A site built from β-strands and loops poses a mixed chemical problem: a binder must pair with exposed backbone groups and cover greasy side chains without burying nearby charges unpartnered. Here that site belonged to a Clostridia protein containing the N-terminal domain of the ATP synthase F1 delta/epsilon subunit, and the binder was a 126-residue nanobody. Every structure and effect described was predicted by computer, and no binding was measured.

Target sequence: MKSFALKILTPERTAFDGIVECLTVTDVNGLVTVLSGHAPMVSVLAPGPLMLLADGKKHIGQTSAGLLHVTREETAVIVDSFEWDAEPKE

Starting nanobody: QVQLVESGGGLVQAGGSLRLSCAVSGRISSIDAVGWFRQAPGKEREFVATILWNYGVPLYADSVKGRFTISRDTAKNMVFLQMNSLKIEDTALYYCAVIVGRPIFRVGSASDYDYWGQGTQVTVSS

Structure prediction before any mutation:
């Protein structure tokens, strides 16, 4: 399964830095899905859910508004704030 | 060419359940997502649900979350929409659609889907 490098950046920290299989984020026009093998692009993010799949595990969080920046080397989610959703216990 | 064939539509009472199927056939090198849209008379086509094919990740419109479940059978190139707790406002022509060879897309944007079925009618009565 193909993968790509992802960073989730806020002014305070790097909230995520790793390899993912897919990414879904909320832009101003709805949910955008990013897979491996894409051309460079930039998109404006709106507040909403973010989902990523890393090592076969789904992780969900919430972003503020911000920017999605896709390059050949990596994908960056650059937002004012980010919080992971609570993991189910057990 | 890719062909989509929907089935499983029909008449059902409010509160009831119905399962739609979509068979994807033809020359497909890579399926990225298969989803469902619906259109009621006089309204715009509306996103219902999609599944990210290789990952099994479902995505839903808010109006159907908790009531509808999308699933897939990768061996048969089929997608299913289990519709529970049906409401009169769920009445529509339901279309299956597929995204092929597109690494960035908006799951709720009909224009991002490459091939479409002819639709199957779902009618919910009181």
């Amino acid at each position: 399964m193909k993968s790509f490098a992802l960073k989730i950046l806020t002014p305070e920290r790097t909230a995520f830095d790793g390899i993912v299989e897919c990414l879904t984020v909320t832009d101003v026009n709805g949910l955008v899905t990013v897979l491996s093998g894409h051309a460079p692009m930039v998109s404006v993010l709106a507040p909403g859910p973010l989902m990523l799949l890393a090592d076969g595990k789904k992780h969900i969080g919430q972003t503020s508004a911000g920017l999605l920046h896709v390059t050949r080397e990596e994908t960056a989610v650059i937002v004012d704030s980010f919080e992971w959703d609570a993991e189910p216990k057990e | 060419q890719v062909q989509l064939v929907e089935s499983g539509g029909g008449l059902v009472q409010a509160g009831g359940s119905l399962r739609l199927s979509c068979a994807v056939s033809g020359r497909i090198s890579s399926i990225d997502a298969v989803g469902w849209f619906r259109q009621a008379p006089g309204k715009e086509r509306e996103f219902v649900a999609t599944i990210l094919w290789n990952y099994g990740v479902p995505l839903y419109a808010d109006s159907v979350k908790g009531r509808f479940t999308i699933s897939r059978d990768t061996a048969k190139n089929m997608v299913f929409l289990q519709m529970n707790s049906l409401k009169i406002e769920d009445t529509a022509l339901y279309y299956c659609a597929v995204i092929v060879g597109r690494p960035i897309f908006r799951v709720g944007s009909a224009s991002d889907y490459d091939y479409w079925g002819q639709g199957t009618q779902v009618t919910v009565s009181s």

Numbering is sequential along each chain, with no antibody scheme applied. At the start, the binder's CDR3 made backbone hydrogen bonds to target Leu31, Thr33 and Leu35, while CDR2 lay against the surface around target Cys22, Thr24 and Met51. Each step mutated the parent, meaning the best design up to that point.

## Step 1: L52P and R102G

With L52P and R102G, the modelled interaction got much weaker. Leu52 in CDR2 had rested on target Thr33, and Arg102 in CDR3 had only grazed target Leu35. The variant had no reliable placement. Proline restricts a backbone and glycine loosens it, so either could have disturbed its loop.

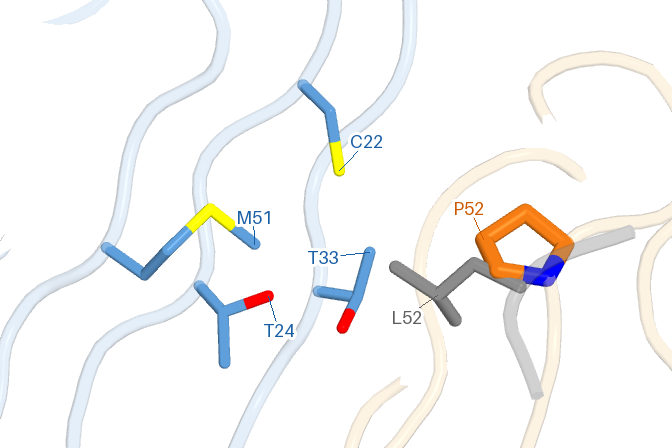
L52P near target Cys22, Thr24, Thr33 and Met51, with the old side chain gray, the new one orange and target residues blue. Throughout, dashed lines are the polar contacts of just the one model drawn; the discussion ignores those that don't recur across predictions.

## Step 2: D32Y and R106I

The pair D32Y and R106I was expected to hurt badly. The binder's Asp32, in CDR1, had touched target Leu35. Arg106 in CDR3 had formed a salt bridge with target Asp27 and lain against target Asn29 and Val32. Isoleucine cannot supply that charge, although with no dependable complex the two mutations could not be separated.

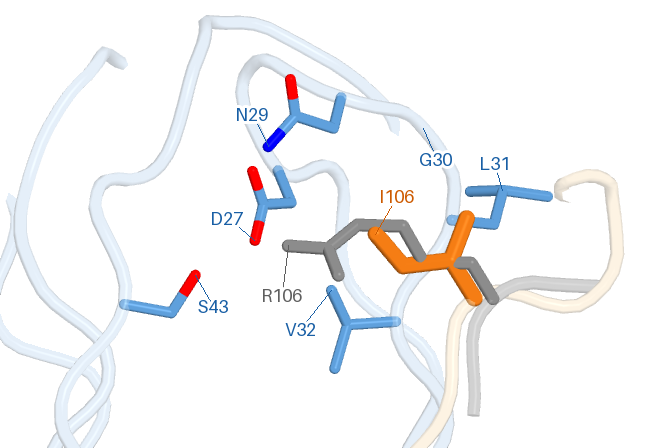
R106I beside target Asp27, Asn29 and Val32.

## Step 3: I28T and R106S

Combining I28T with R106S greatly weakened the modelled interaction. Ile28 in CDR1 had no lasting target contact, so suspicion fell on Ser106, which is polar but short and uncharged. The binding geometry became uncertain.

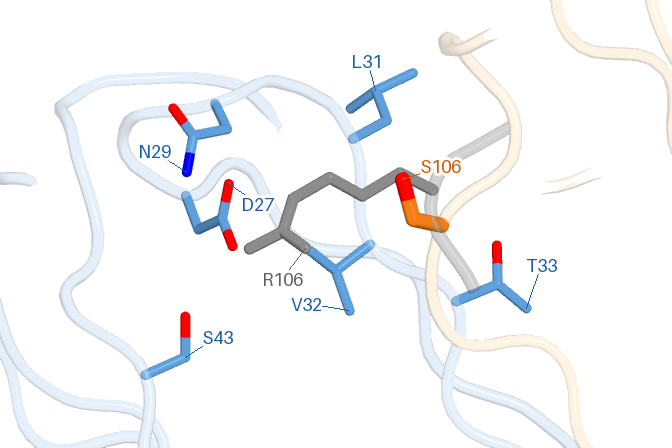
R106S laid onto the parent's pose, near target Asp27, Asn29 and Val32.

## Step 4: P103G and R106N

P103G with R106N was expected to hurt. Pro103 in CDR3 had hydrogen-bonded through its backbone to target Leu35 and leaned on target Gly37 and His38. Glycine removed that ring, and asparagine removed the charge facing target Asp27. No trustworthy arrangement emerged, and nothing in the contacts explained why this loss was milder than the preceding ones.

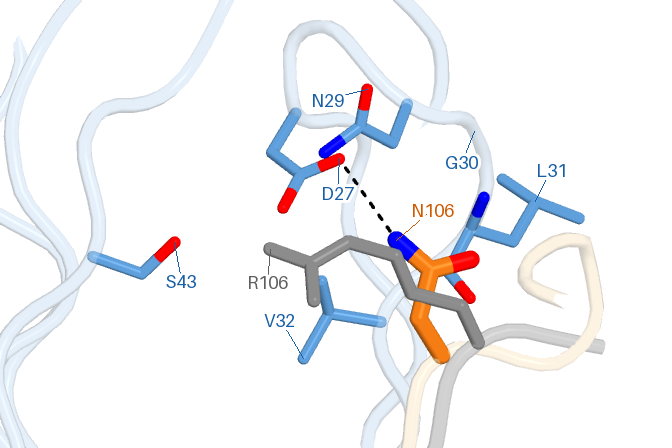
R106N with target Asp27, Asn29 and Val32.

## Step 5: R106G

R106G alone made the modelled interaction far weaker. Without this side chain, the binder no longer docked convincingly, which isolated Arg106 as important. It probably paired its charge with target Asp27 while its long stem covered target Val32, though glycine's flexibility may have added to the damage.

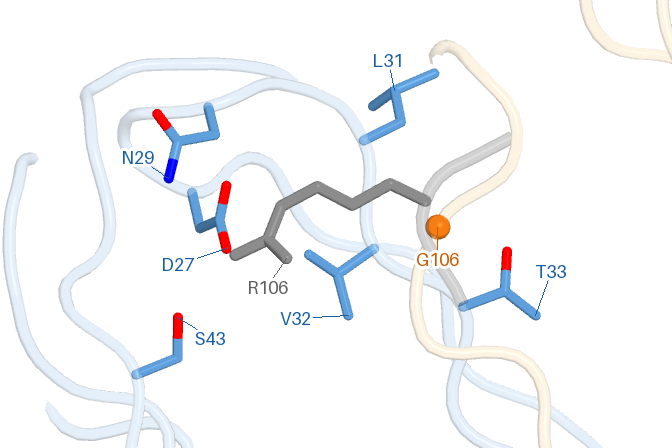
R106G superimposed on the parent's pose, by target Asp27, Asn29 and Val32.

## Step 6: P103L

P103L left the modelled interaction essentially unchanged. Leucine kept the backbone bond to target Leu35 and touched target Ser36 in place of Gly37 and His38, while the binder's Ile104 also lost target His38. The proline ring was apparently dispensable, and the parent was retained.

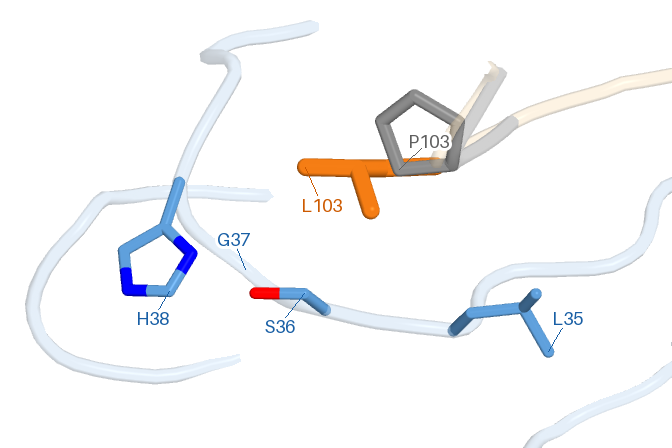
P103L along target Leu35, Ser36, Gly37 and His38.

## Step 7: R102A and R106N

A large loss in predicted binding followed R102A and R106N. Arg102 had been marginal at the interface, whereas neutral Asn106 could not replace the salt bridge to target Asp27. The lack of a credible complex echoed step 5, although Ala102 may have contributed.

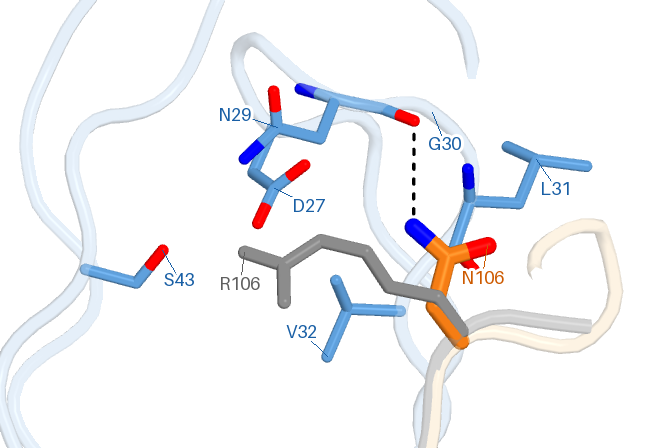
R106N near target Asp27, Asn29 and Val32.

## Step 8: L59N and F105I

Together, L59N and F105I were expected to hurt severely. Leu59 in CDR2 had sat on target Thr24. Phe105 in CDR3 had bonded to the backbone of target Thr33 and covered both that residue and target Leu35. Branched isoleucine may be a poor substitute for a flat ring, but the variant could not be placed with confidence.

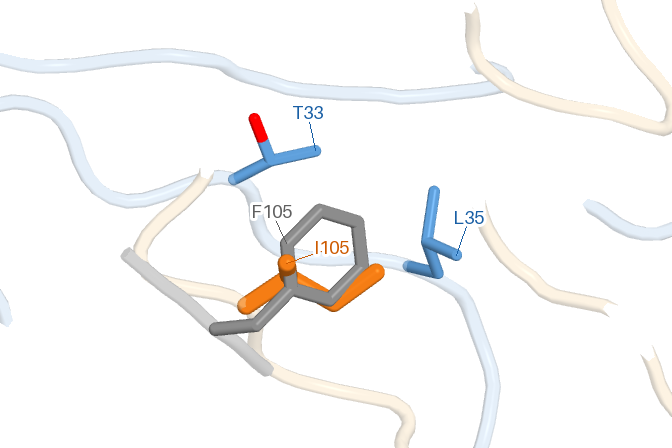
F105I next to target Thr33 and Leu35.

## Step 9: L59S

The modelled interaction held roughly steady with L59S. Serine gave up target Thr24 and merely brushed target Leu31, and the binder's Tyr55 lost target Cys22. Leu59 therefore seemed to contribute little, which pointed toward Phe105 in step 8 without proving its role. The parent stayed.

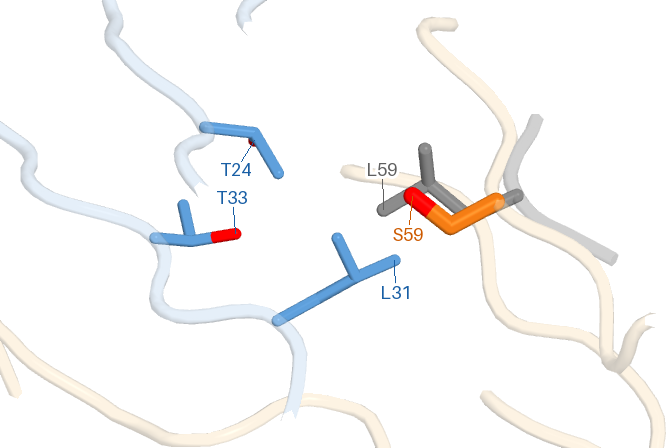
L59S among target Thr24, Leu31 and Thr33.

## Step 10: Y55N and F105H

Introducing Y55N and F105H left the modelled interaction much weaker. Tyr55 in CDR2 had spread over target Met1, Glu21, Cys22, Leu35 and Leu53, with a hydrogen bond to the Glu21 backbone. Both replacements put more polar groups against largely nonpolar surfaces, which may explain why no clear binding mode remained.

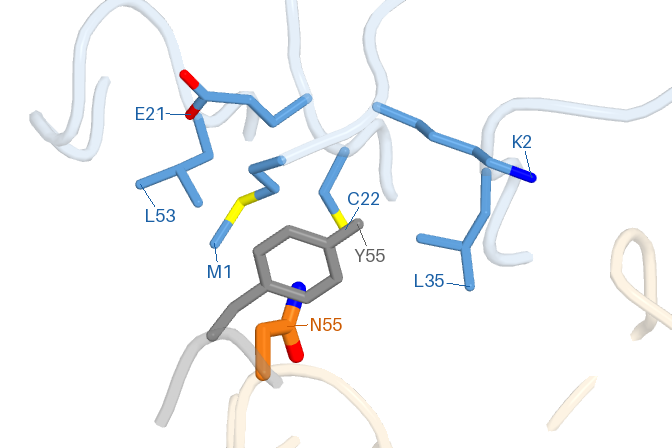
Y55N facing target Met1, Glu21, Cys22, Leu35 and Leu53.

## Step 11: L52A and V57Y

L52A plus V57Y was expected to do great harm. In CDR2, alanine shortened the side chain on target Thr33, and tyrosine enlarged the one on target Met51. A gap, crowding or both were plausible, but the predicted complex was too uncertain to tell.

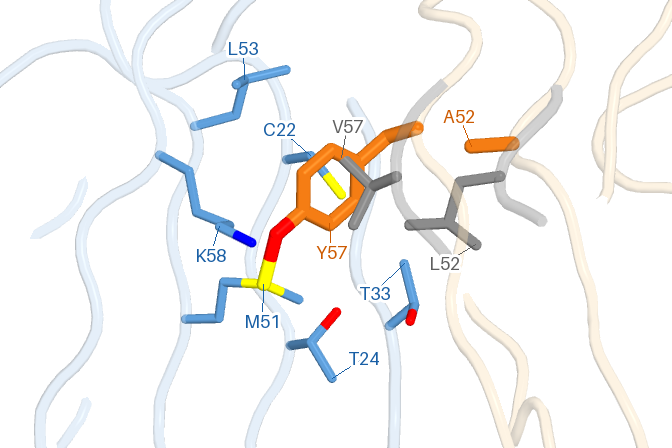
V57Y and L52A near target Thr24, Thr33, Met51 and Leu53.

## Step 12: I28T and P103S

With I28T and P103S, the modelled interaction got stronger, and this variant became the parent. Thr28, like the isoleucine before it, made no steady target contact. Ser103 kept the backbone bond to target Leu35 but left target Gly37 and His38, and the binder's Ile104 again lost target His38. These losses did not explain the gain, and neither mutation was tested alone.

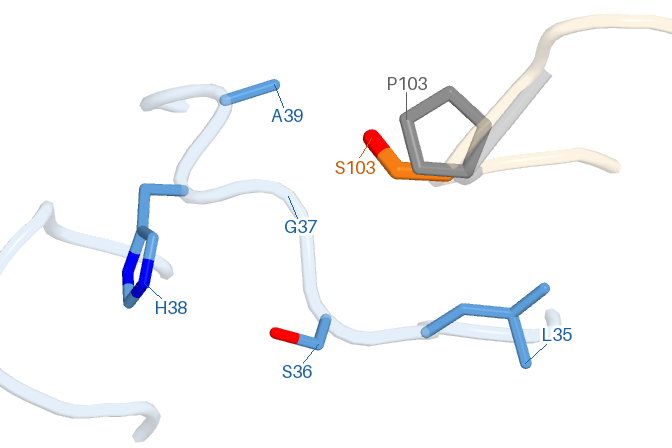
P103S beside target Leu35, Gly37 and His38.

## Step 13: I104A

I104A weakened the modelled interaction. In the new parent, Ile104 of CDR3 nestled among target Val34, Ala39, Met41 and Val70, whereas alanine reached only target His38. This hydrophobic patch evidently favored a side chain large enough to cover it.

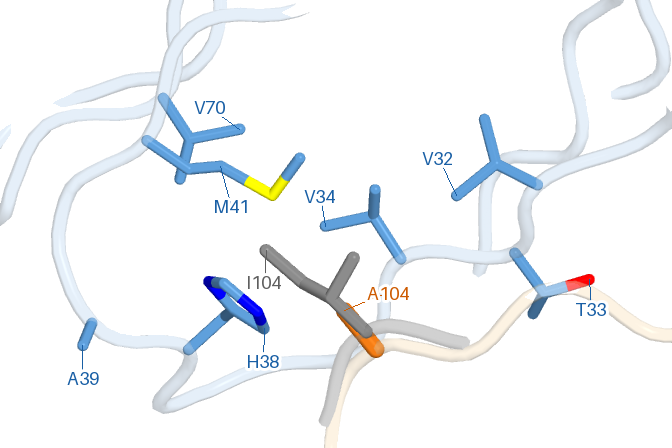
I104A with target Val34, His38, Ala39, Met41 and Val70.

## Step 14: S103W

S103W was expected to hurt. Tryptophan preserved the backbone bond to target Leu35 and added contact with target Ser36 and Gly37. More contact was thus no guarantee of a better fit, perhaps because so large a ring sat awkwardly against this target loop.

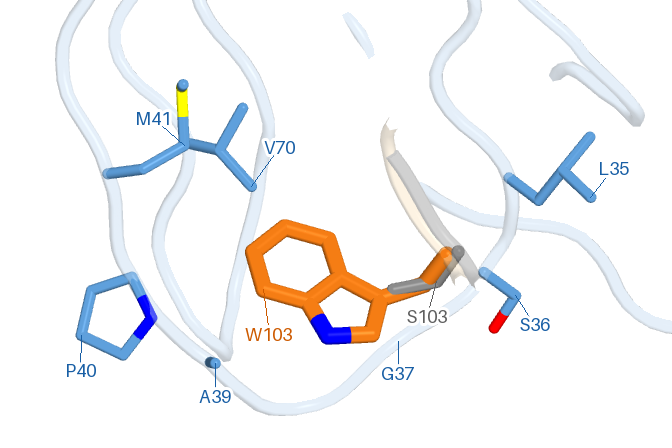
S103W along target Leu35, Ser36 and Gly37.

## Step 15: Y55L

Y55L was expected to help, and it was carried forward. Leucine stayed against target Glu21, Cys22 and Leu53 and picked up target Met1. It gave up the hydrogen bond to the Glu21 backbone, and both it and the binder's Asp32 lost target Leu35. A compact hydrophobic group may simply have fitted better, with the tyrosine's hydrogen bond worth little.

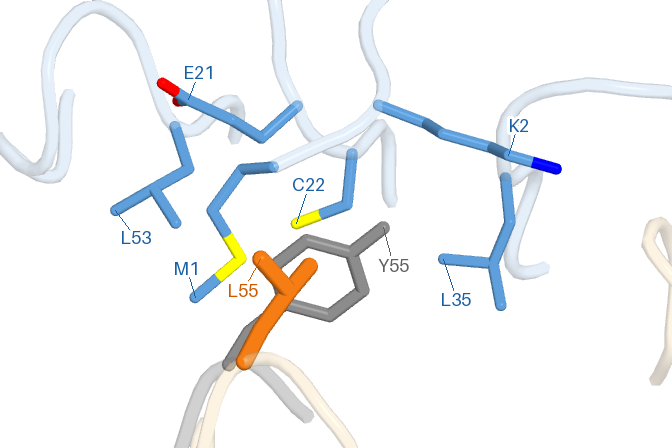
Y55L among target Met1, Glu21, Cys22, Leu35 and Leu53.

## Step 16: N54R and L59Y

The modelled interaction got stronger with N54R and L59Y, and both entered the parent. Asn54 in CDR2 had skimmed target Met1, and arginine there found no stable partner. Leu59 by then barely reached target Thr24, Thr33 and Met51, whereas tyrosine hydrogen-bonded to Thr24 and pressed against it and Met51. That made Tyr59 the likelier contributor, though it was not tested separately.

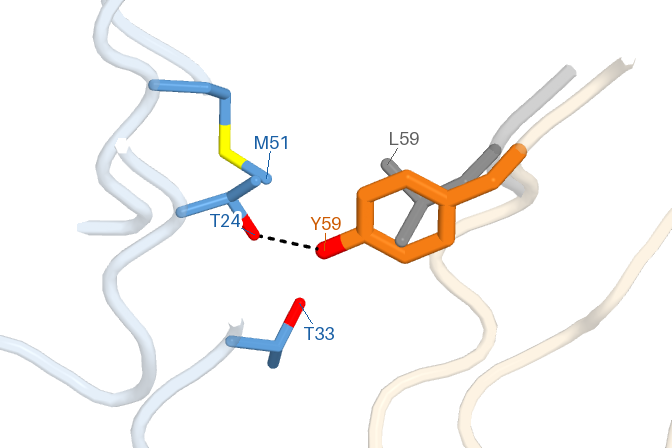
L59Y near target Thr24, Thr33 and Met51.

## Step 17: L55M and S103W

L55M with S103W gave a weaker modelled interaction, so the parent was kept. Methionine exchanged target Glu21 for Met1 and Leu35 while retaining Cys22 and Leu53. Trp103 kept the backbone bond to target Leu35 and reached target Val34, Gly37, Ala39 and Val70, possibly intruding on the patch used by the binder's Ile104. Tryptophan had already been unfavorable alone, so methionine's effect remained unclear.

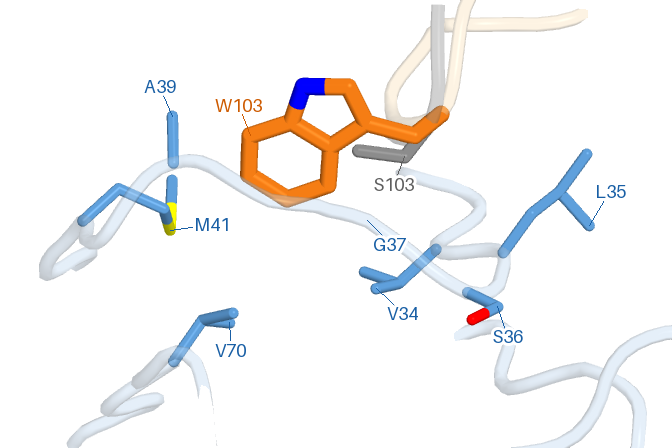
S103W beside target Val34, Gly37, Ala39 and Val70.

## What the target asked of a binder

The best design came from step 16 and carried I28T, N54R, Y55L, L59Y and P103S. Its modelled interaction was much stronger than at the start, though its interface was predicted with only moderate confidence.

Final nanobody: QVQLVESGGGLVQAGGSLRLSCAVSGRTSSIDAVGWFRQAPGKEREFVATILWRLGVPYYADSVKGRFTISRDTAKNMVFLQMNSLKIEDTALYYCAVIVGRSIFRVGSASDYDYWGQGTQVTVSS

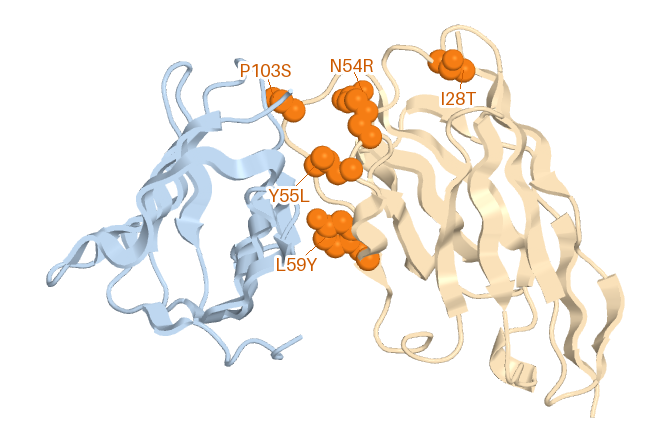
The whole final complex, with the target pale blue, the binder pale orange and side chains that differ from the start as orange spheres.

The predictions favored a CDR3 whose backbone at 103 and 105 paired with target Leu35 and Thr33. The clearest side-chain preferences were a long, positive Arg106 for target Asp27 and a substantial hydrophobic Ile104 for target Val34, Met41 and Val70. Phe105 over target Thr33 and Leu35 also seemed worth keeping, although it was only changed in pairs.

In CDR2, they favored leucine over tyrosine at 55, against target Cys22 and Leu53. Less firmly, they supported Leu52 on target Thr33 and Tyr59, with its ring and hydroxyl, at target Thr24 and Met51. Position 103 accepted proline, leucine or serine. The changes to avoid, by these predictions, were removing Arg106, shrinking Ile104, placing tryptophan at 103 and, more tentatively, making 55 and 105 polar together.